Substitutions in an antibody Fv directed at ribosomal protein bS20

Target, bacterial small ribosomal subunit protein bS20: MANHKSAKKRAKQNLVRRQRNRSVKSTLKTLEKKLRAAKASGDDATMELMRQNQSALQKASQKGIIHKNTASRKISRLSKLVHA

Starting Fv, with heavy and light chains each numbered sequentially: VH: QVQLVQSGAEVKKPGASVKVSCKAFGYTLSDYSTHWVRQAPGQGLEWVGWIHPNNDKTNYAQKFQGRVTMTRDTSISTAYMELSRLRSDDTAVYYCARADKKIYALDIWGQGTMVTVSS VL: DIQMTQSPSSVSASVGDRVTIACRASESVLMSLNWYQQRPGKAPQLLIYAADRLQSGVPSRFSGSGSGTDFTLTINSLQPEDFATYYCQQFWGTPKTFGGGTKLEIK

Co-folded model of the target and the binder:
Amino acid sequence: MANHKSAKKRAKQNLVRRQRNRSVKSTLKTLEKKLRAAKASGDDATMELMRQNQSALQKASQKGIIHKNTASRKISRLSKLVHA
Amino acid sequence: QVQLVQSGAEVKKPGASVKVSCKAFGYTLSDYSTHWVRQAPGQGLEWVGWIHPNNDKTNYAQKFQGRVTMTRDTSISTAYMELSRLRSDDTAVYYCARADKKIYALDIWGQGTMVTVSS
Amino acid sequence: DIQMTQSPSSVSASVGDRVTIACRASESVLMSLNWYQQRPGKAPQLLIYAADRLQSGVPSRFSGSGSGTDFTLTINSLQPEDFATYYCQQFWGTPKTFGGGTKLEIK
């Protein structure tokens, strides 16, 4: 069994990771809202916001916060939205 | 009928500048971005840059940075591209085109302006 | 800069043939890929946008496919007016780079 110090270290790391994951997921939701608003209003910033969404989704996937297949499907759906 | 009409052909010496005009008909210039694309004789298409429809923001391909200026005058529905310090390899047909913000493509093109740079 | 590579650089074909032109991006452009037709002495004209969407007024014998880095323009049953040069263009990054072109010639 892991000793007491190792269990405490793992518990702290898990808490920090959960807090980071929640913050990243909140950021992804905000970026998607901005993209949808820009598309709806015909804003020229739409493609820059699409690039930001793609980058954030890829980075979240690289950190293990979302699965790579989830990121890929979301990027595909948002790309179709931008070109609708 | 939507169209873009460009100024006439220009012959320039190396070191000079050229300013090409692009007048929009049938649409409001501030609703679409304007892009500039050139084509040297017998060669492919090369993107030069674009100007934002509603502000002074521009983006230029790196090879033109510092030599090209894109402007617009919405009161006469006209966009401009000025290229300075001309050299012989700037000889090309220069096209203006609008970008449709729903499809993200150059859907209307001007007829082109031949710019010849020769000693 | 995103490099766009077209192949072949030229192709000879007969009226009625089916022709396929490839375009490859040096990095993903998602579905932001356009195709243009340029007849000799004329300005380019938009054929396909968003990889596979036909521009208004373009005949249905033209089609596009692909996403990411690999894209194809297909012309079914070539007509005399289709002999021209074809360009792909990515609209994802800046600069909005073009492929080198594919000249379609009558055999």

All structures and binding outcomes were predicted computationally, and none was measured.

(1) Modeling suggested that, upon substitution of light leucine 30 to lysine, the Fv lost affinity for the target. The leucine had rested against target Ile75 and Ser79, whereas the variant could not be placed with confidence. A charged amine probably suited this partly nonpolar helical surface poorly. The starting design remained the incumbent, the best design so far and the basis for the next variant.

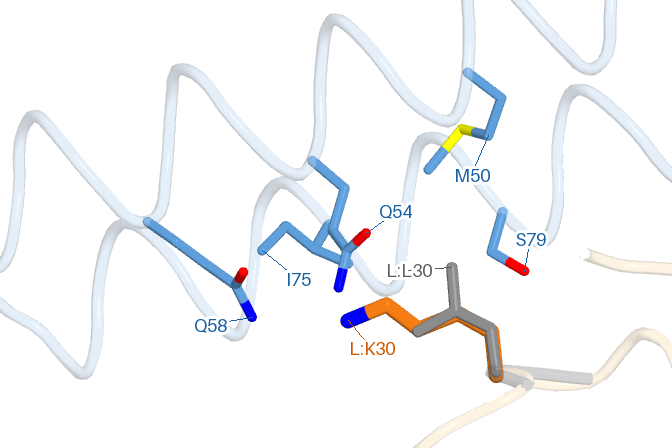
Light leucine 30 (gray) to lysine (orange), with the variant laid onto the earlier pose and target Met50, Gln54, Gln58, Ile75 and Ser79 in blue. Here and below, any dashes link polar atoms that lie close in one sampled model; a bond that most other predictions lack is treated as absent in the text.

(2) Changing heavy tyrosine 104 to lysine was expected to weaken binding greatly. This CDR-H3 tyrosine had lain against target Thr46, Met47 and Val82, and no reliable pose emerged without it. A flexible, charged chain was presumably a poor replacement for a broad ring on a largely hydrophobic patch. The tyrosine was kept.

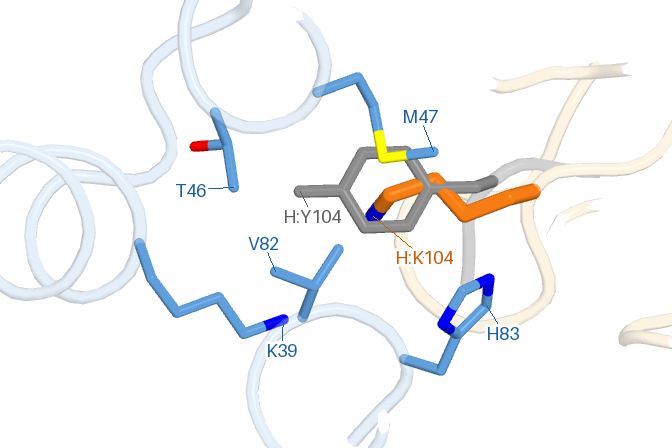
Heavy tyrosine 104 to lysine, with target Lys39, Thr46, Met47, Val82 and His83.

(3) Benchmarked against the incumbent, the light tryptophan 92 to phenylalanine variant ranked higher for predicted binding. The smaller CDR-L3 ring still met target Met47, Met50, Arg51 and Gln54, although a backbone hydrogen bond to Arg51 disappeared. That arginine gained a salt bridge with light Glu27 and no longer lay near the like charge of light Lys96. Heavy Tyr104 also hydrogen-bonded to the target Val82 backbone, and light Leu30 reached target Met50. Reduced bulk may have let the surfaces settle together. This variant became the incumbent.

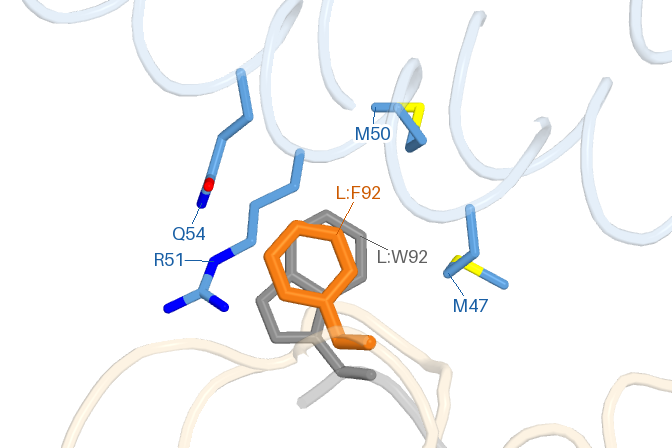
Light tryptophan 92 to phenylalanine, with target Met47, Met50, Arg51 and Gln54.

(4) For light serine 28 to tyrosine together with light arginine 53 to leucine, the computed verdict was much worse binding. Light Ser28 had only grazed target Gln54, while light Arg53, in CDR-L2, had leaned on target His83 and hydrogen-bonded to its backbone. The variant had no dependable pose. Loss of that bond or added bulk at light position 28 could have been responsible, and neither substitution was retained.

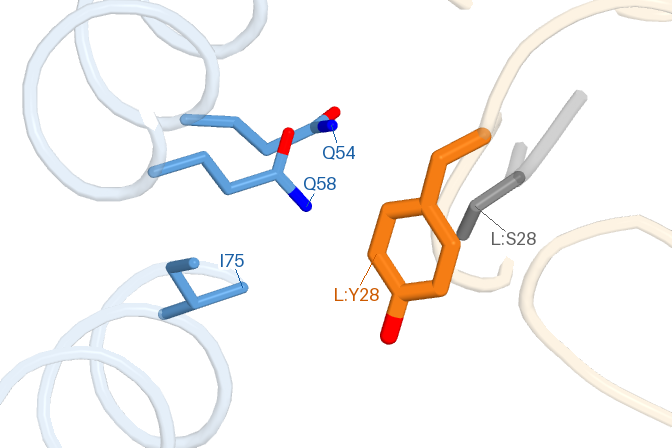
Light serine 28 to tyrosine, with target Gln54, Gln58 and Ile75.

(5) Upon substitution of light glycine 93 to histidine, the modeled Fv lost affinity. The CDR-L3 glycine had scarcely reached target Arg51. Histidine made fuller contact with it, but heavy Tyr104 lost its hydrogen bond to the target Val82 backbone. Accommodating a side chain here may have shifted the interface at a cost elsewhere, and the glycine stayed.

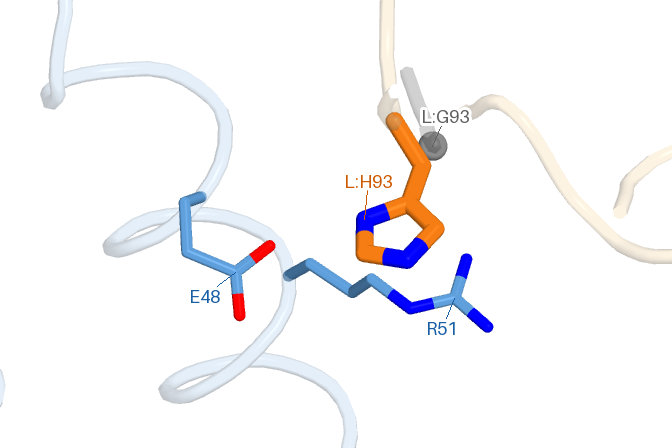
Light glycine 93 to histidine, with target Glu48 and Arg51.

(6) Combining heavy proline 53 to serine with light phenylalanine 92 to methionine was expected to strengthen binding. The CDR-H2 proline had only brushed target Asp44, whereas serine hydrogen-bonded to it through both backbone and side chain. Unlike proline, serine can offer a carboxylate an amide hydrogen and a hydroxyl. Light Met92 kept the partners of the phenylalanine. Elsewhere, hydrogen bonds joined heavy Tyr104 to target Lys39 and light Ser28 to target Gln54, light Ile2 met target Arg51, and light Leu30 left target Ser79. Neither substitution could be credited alone, and both were carried forward.

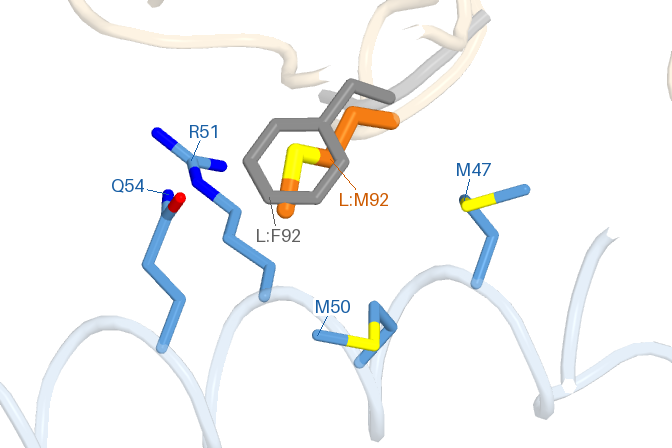
Light phenylalanine 92 to methionine, with target Met47, Met50, Arg51 and Gln54.

(7) Compared with the incumbent, the heavy tyrosine 104 to asparagine variant ranked far lower for predicted binding. Tyrosine had covered target Met47, Val82 and His83 and hydrogen-bonded to Lys39 and the Val82 backbone. Asparagine retained only the Met47 contact, and light Ser32 lost its hold on target Met47 and His83. The short polar amide seemed unable to span the patch and was not adopted.

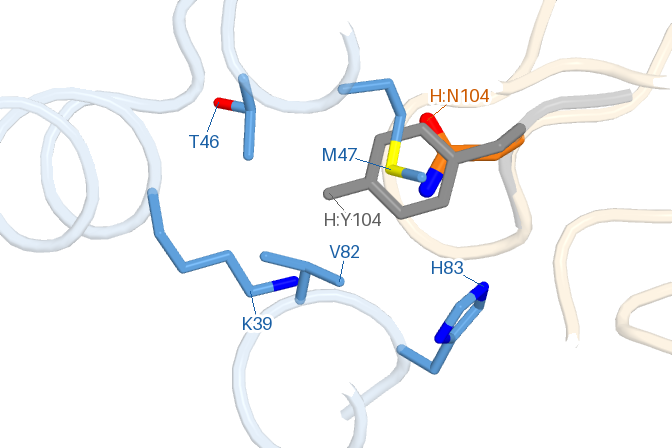
Heavy tyrosine 104 to asparagine, with target Lys39, Thr46, Met47, Val82 and His83.

(8) The verdict on light serine 28 to tryptophan with light threonine 94 to tyrosine was a large decline in predicted binding. The serine's hydrogen bonds to target Gln54 gave way to a glancing contact, and light Tyr94, like the threonine, hardly engaged target Glu48 and Arg51. Heavy Tyr104 reached target Thr46, but light Leu30 left target Ile75, and hydrogen bonds from heavy Lys101 to target Gly42 and light Ser32 to target His83 were lost. Either large ring may have displaced the Fv. Both were discarded.

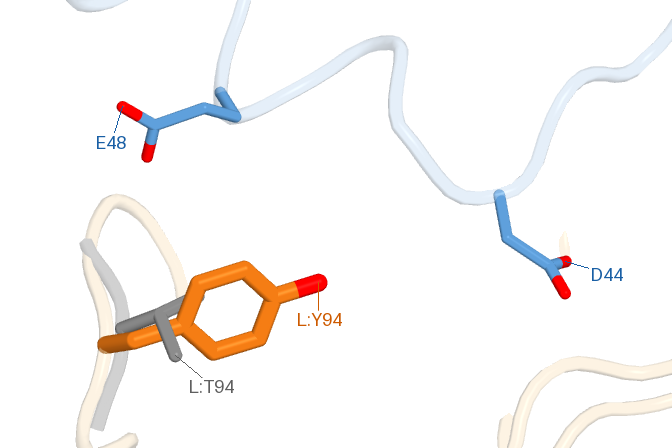
Light threonine 94 to tyrosine, with target Asp44 and Glu48.

(9) Modeling suggested that, with light methionine 31 changed to threonine and light serine 32 to tyrosine, the Fv lost affinity. In CDR-L1, threonine turned a marginal contact with target His83 into a hydrogen bond. The serine had touched target Met47 and hydrogen-bonded to His83; tyrosine instead covered target Met47, Met50, Val82 and His83 and hydrogen-bonded to Ser79. However, target His83 lost its contact with heavy Tyr104 and its backbone bond to light Arg53, and light Leu30 left target Met50. These losses may have outweighed the gains, and the pair was dropped.

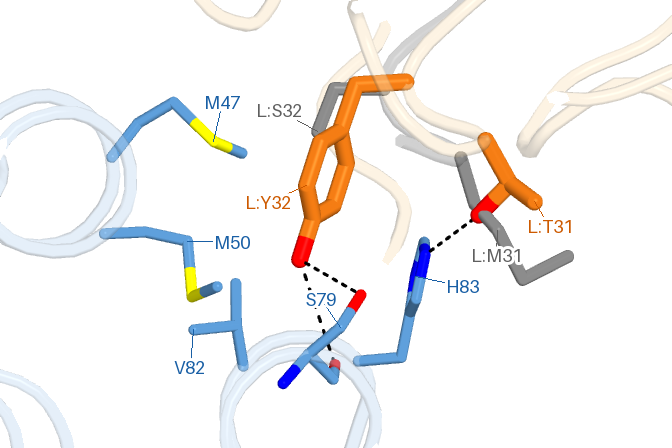
Light serine 32 to tyrosine and methionine 31 to threonine, with target Met47, Met50, Ser79, Val82 and His83.

(10) Changing light serine 32 to tryptophan was expected to leave binding about unchanged. The indole gave up the hydrogen bond to target His83 and spread over target Met47, Met50, Ser79 and Val82, while light Met31 also reached Ser79. Heavy Tyr104, light Leu30 and light Arg53 lost the same interactions as in variant 9, suggesting that a large ring here exchanged existing contacts for new ones. The serine was retained.

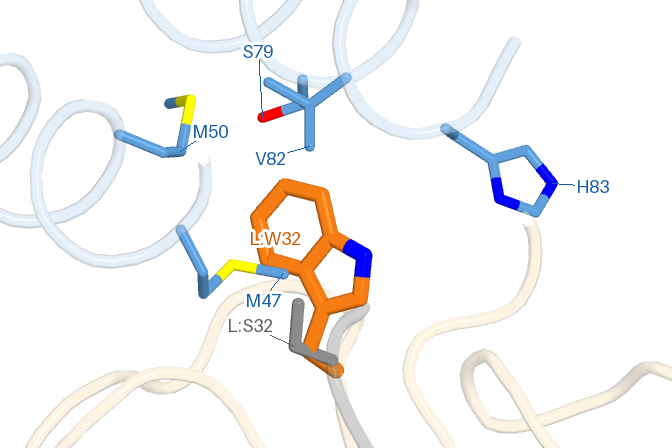
Light serine 32 to tryptophan, with target Met47, Met50, Ser79, Val82 and His83.

(11) Benchmarked against the incumbent, the light methionine 92 to leucine variant ranked higher for predicted binding. Leucine stayed against target Met50 and Arg51 but gave up Met47 and Gln54. Light Leu30 regained target Ser79, and light Met31 settled onto target Ser79 and Lys80. Heavy Tyr104 lost its bond to the target Val82 backbone, and light Ser32 left target Met47. The compact, branched side chain may have seated CDR-L1 better despite reaching less of the target itself. This variant became the incumbent.

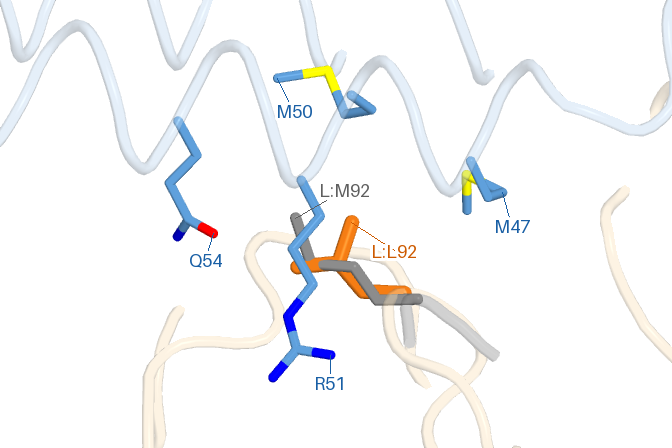
Light methionine 92 to leucine, with target Met47, Met50, Arg51 and Gln54.

(12) For heavy histidine 52 to tyrosine with heavy lysine 101 to leucine, the computed verdict was roughly steady binding. Tyrosine lay against target Asp44 as histidine had. The lysine had touched target Gly42 and hydrogen-bonded to its backbone, whereas leucine contacted target Asp44. This target loop appeared to tolerate the exchange, although opposing effects could not be excluded. The incumbent stood.

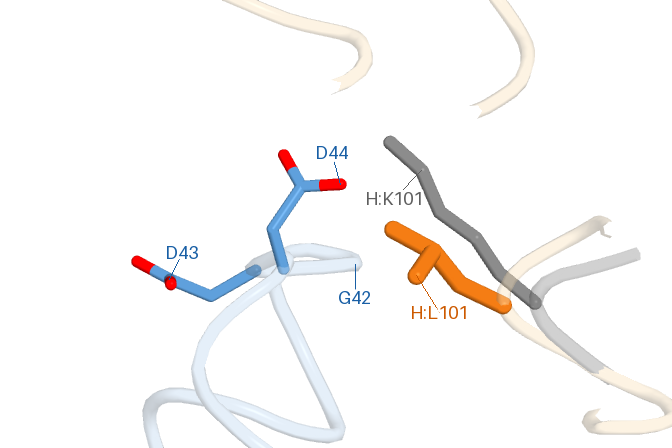
Heavy lysine 101 to leucine, with target Gly42, Asp43 and Asp44.

(13) Upon substitution of light leucine 30 to phenylalanine, the modeled Fv lost affinity. Leucine had fitted among target Met50, Gln54, Ile75 and Ser79, and the ring kept all but Met50. Together with variant 1, this suggested that the site favored the shape of leucine as well as its hydrophobicity. Leucine was kept.

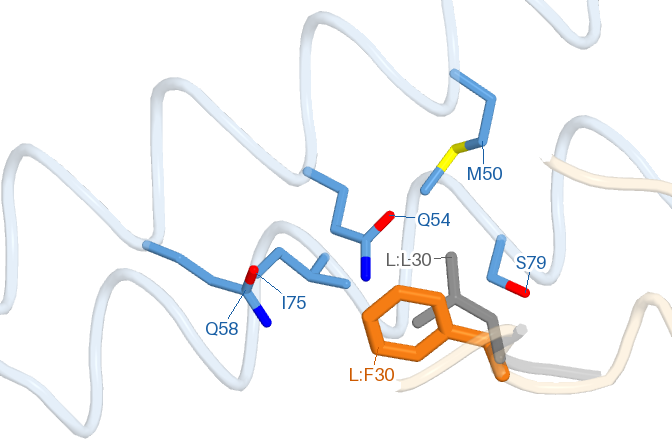
Light leucine 30 to phenylalanine, with target Met50, Gln54, Gln58, Ile75 and Ser79.

(14) Changing both light serine 28 and light leucine 92 to histidine was expected to weaken binding greatly. Light His28 made a backbone hydrogen bond to target Gln54, which the serine only skimmed in this incumbent. Light His92 also bonded to target Gln54 and stayed against Arg51, but lost Met50. The heavy Tyr104 and light Ser32 interactions lost in variant 11 returned, while light Met31 left target Lys80. New polar bonds apparently did not repay the lost nonpolar contact, though the substitutions were not separated. Neither was kept.

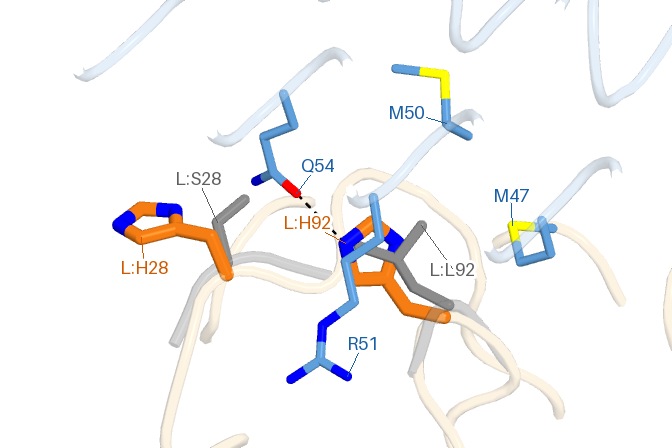
Light leucine 92 and serine 28 to histidine, with target Met47, Met50, Arg51 and Gln54.

(15) Set against the incumbent, the heavy lysine 102 to threonine variant ranked about equally for predicted binding. The CDR-H3 lysine had made only faint contact with target Lys39, His83 and Ala84, and threonine just brushed Lys39. This peripheral side chain seemed to contribute little, and the substitution was not carried forward.

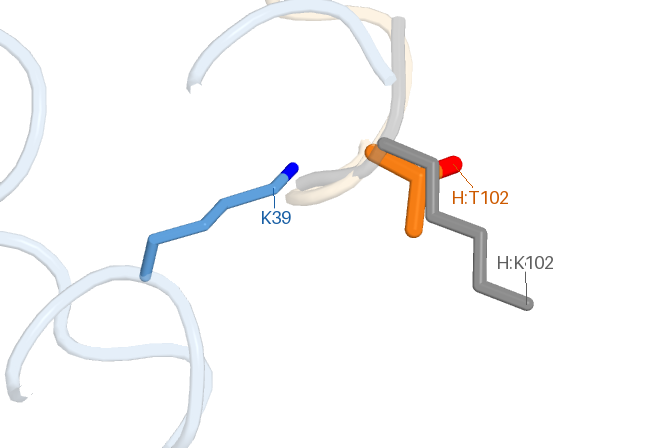
Heavy lysine 102 to threonine, with target Lys39.

(16) The verdict on light glutamate 27 to glutamine was essentially steady predicted binding. The salt bridge with target Arg51 became a hydrogen bond, suggesting that a neutral polar partner served about as well as a charged one at this CDR-L1 position. The incumbent kept its glutamate.

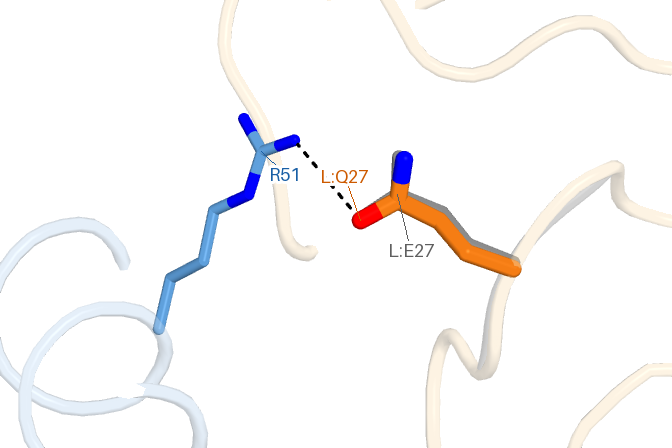
Light glutamate 27 to glutamine, with target Arg51.

(17) Modeling suggested that, upon substitution of heavy tyrosine 104 to serine, the Fv lost much of its affinity. The contacts with target Met47, Val82 and His83 vanished, and the Fv adopted a different pose in which serine hydrogen-bonded to the target Asp44 backbone. The ring therefore probably helped to set the binding orientation, and it was retained.

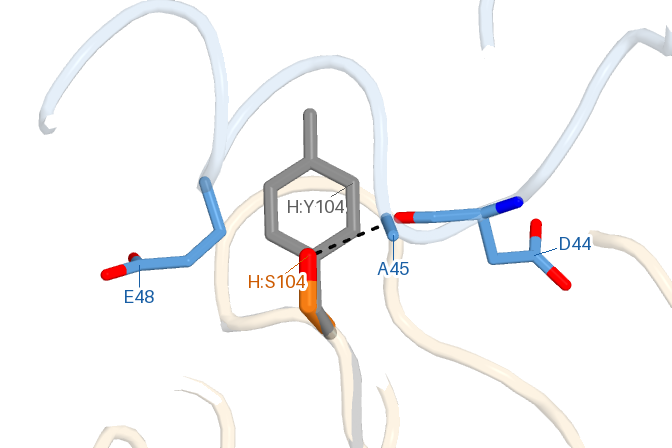
Heavy tyrosine 104 to serine, with the old Fv laid onto the new pose beside target Asp44, Ala45 and Glu48.

(18) Changing light leucine 92 to aspartate was expected to weaken binding greatly. Aspartate remained against target Arg51 and formed a salt bridge with it, and heavy Tyr104 reached target Thr46, but the leucine's contact with target Met50 was lost. Stripping water from a carboxylate beside a nonpolar surface probably cost more than the ion pair returned. The incumbent was unchanged.

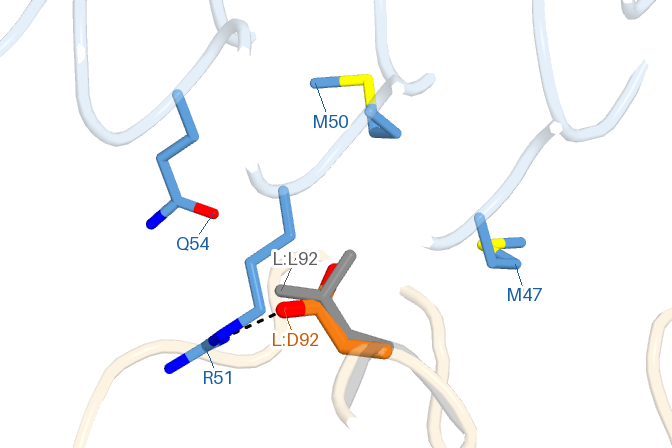
Light leucine 92 to aspartate, with target Met47, Met50, Arg51 and Gln54.

The best design overall was variant 11, which differed from the start by heavy proline 53 to serine and light tryptophan 92 to leucine. It ranked far above the start for predicted binding, and its interface was modeled with confidence.

Final Fv: VH: QVQLVQSGAEVKKPGASVKVSCKAFGYTLSDYSTHWVRQAPGQGLEWVGWIHSNNDKTNYAQKFQGRVTMTRDTSISTAYMELSRLRSDDTAVYYCARADKKIYALDIWGQGTMVTVSS VL: DIQMTQSPSSVSASVGDRVTIACRASESVLMSLNWYQQRPGKAPQLLIYAADRLQSGVPSRFSGSGSGTDFTLTINSLQPEDFATYYCQQFLGTPKTFGGGTKLEIK

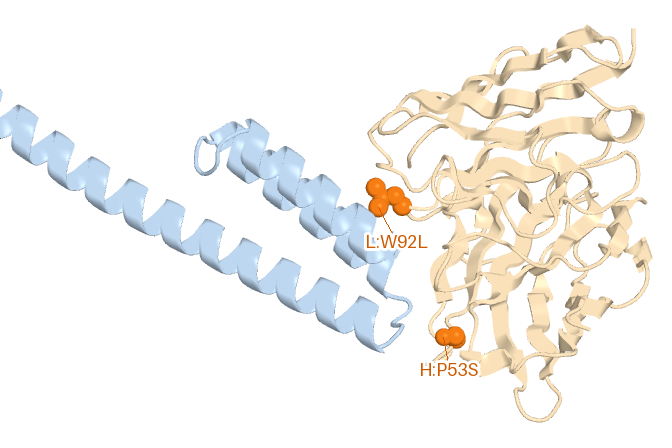
The final complex, with the target in pale blue, the Fv in pale orange and side chains differing from the start as orange spheres.

The predictions favored a binder that covered the nonpolar surface of the bS20 helices with closely fitting side chains: tyrosine at heavy 104 against target Met47, Val82 and His83, leucine at light 92 against target Met50 and Arg51, and leucine at light 30 between target Met50 and Ile75. Polar groups surrounded this core. Light Ser32 and Arg53 hydrogen-bonded to target His83, either glutamate or glutamine at light 27 engaged target Arg51, and heavy Ser53 bonded to target Asp44, although its own contribution was not isolated. The predictions disfavored small or charged replacements at heavy 104, lysine or phenylalanine at light 30, histidine at light 93, and bulky aromatic or acidic residues at light 92. Rings at light 28 also fared poorly, though they were tried only alongside other substitutions. Overall, the predictions favored preserving hydrophobic fit over adding bulk or polar bonds at its expense.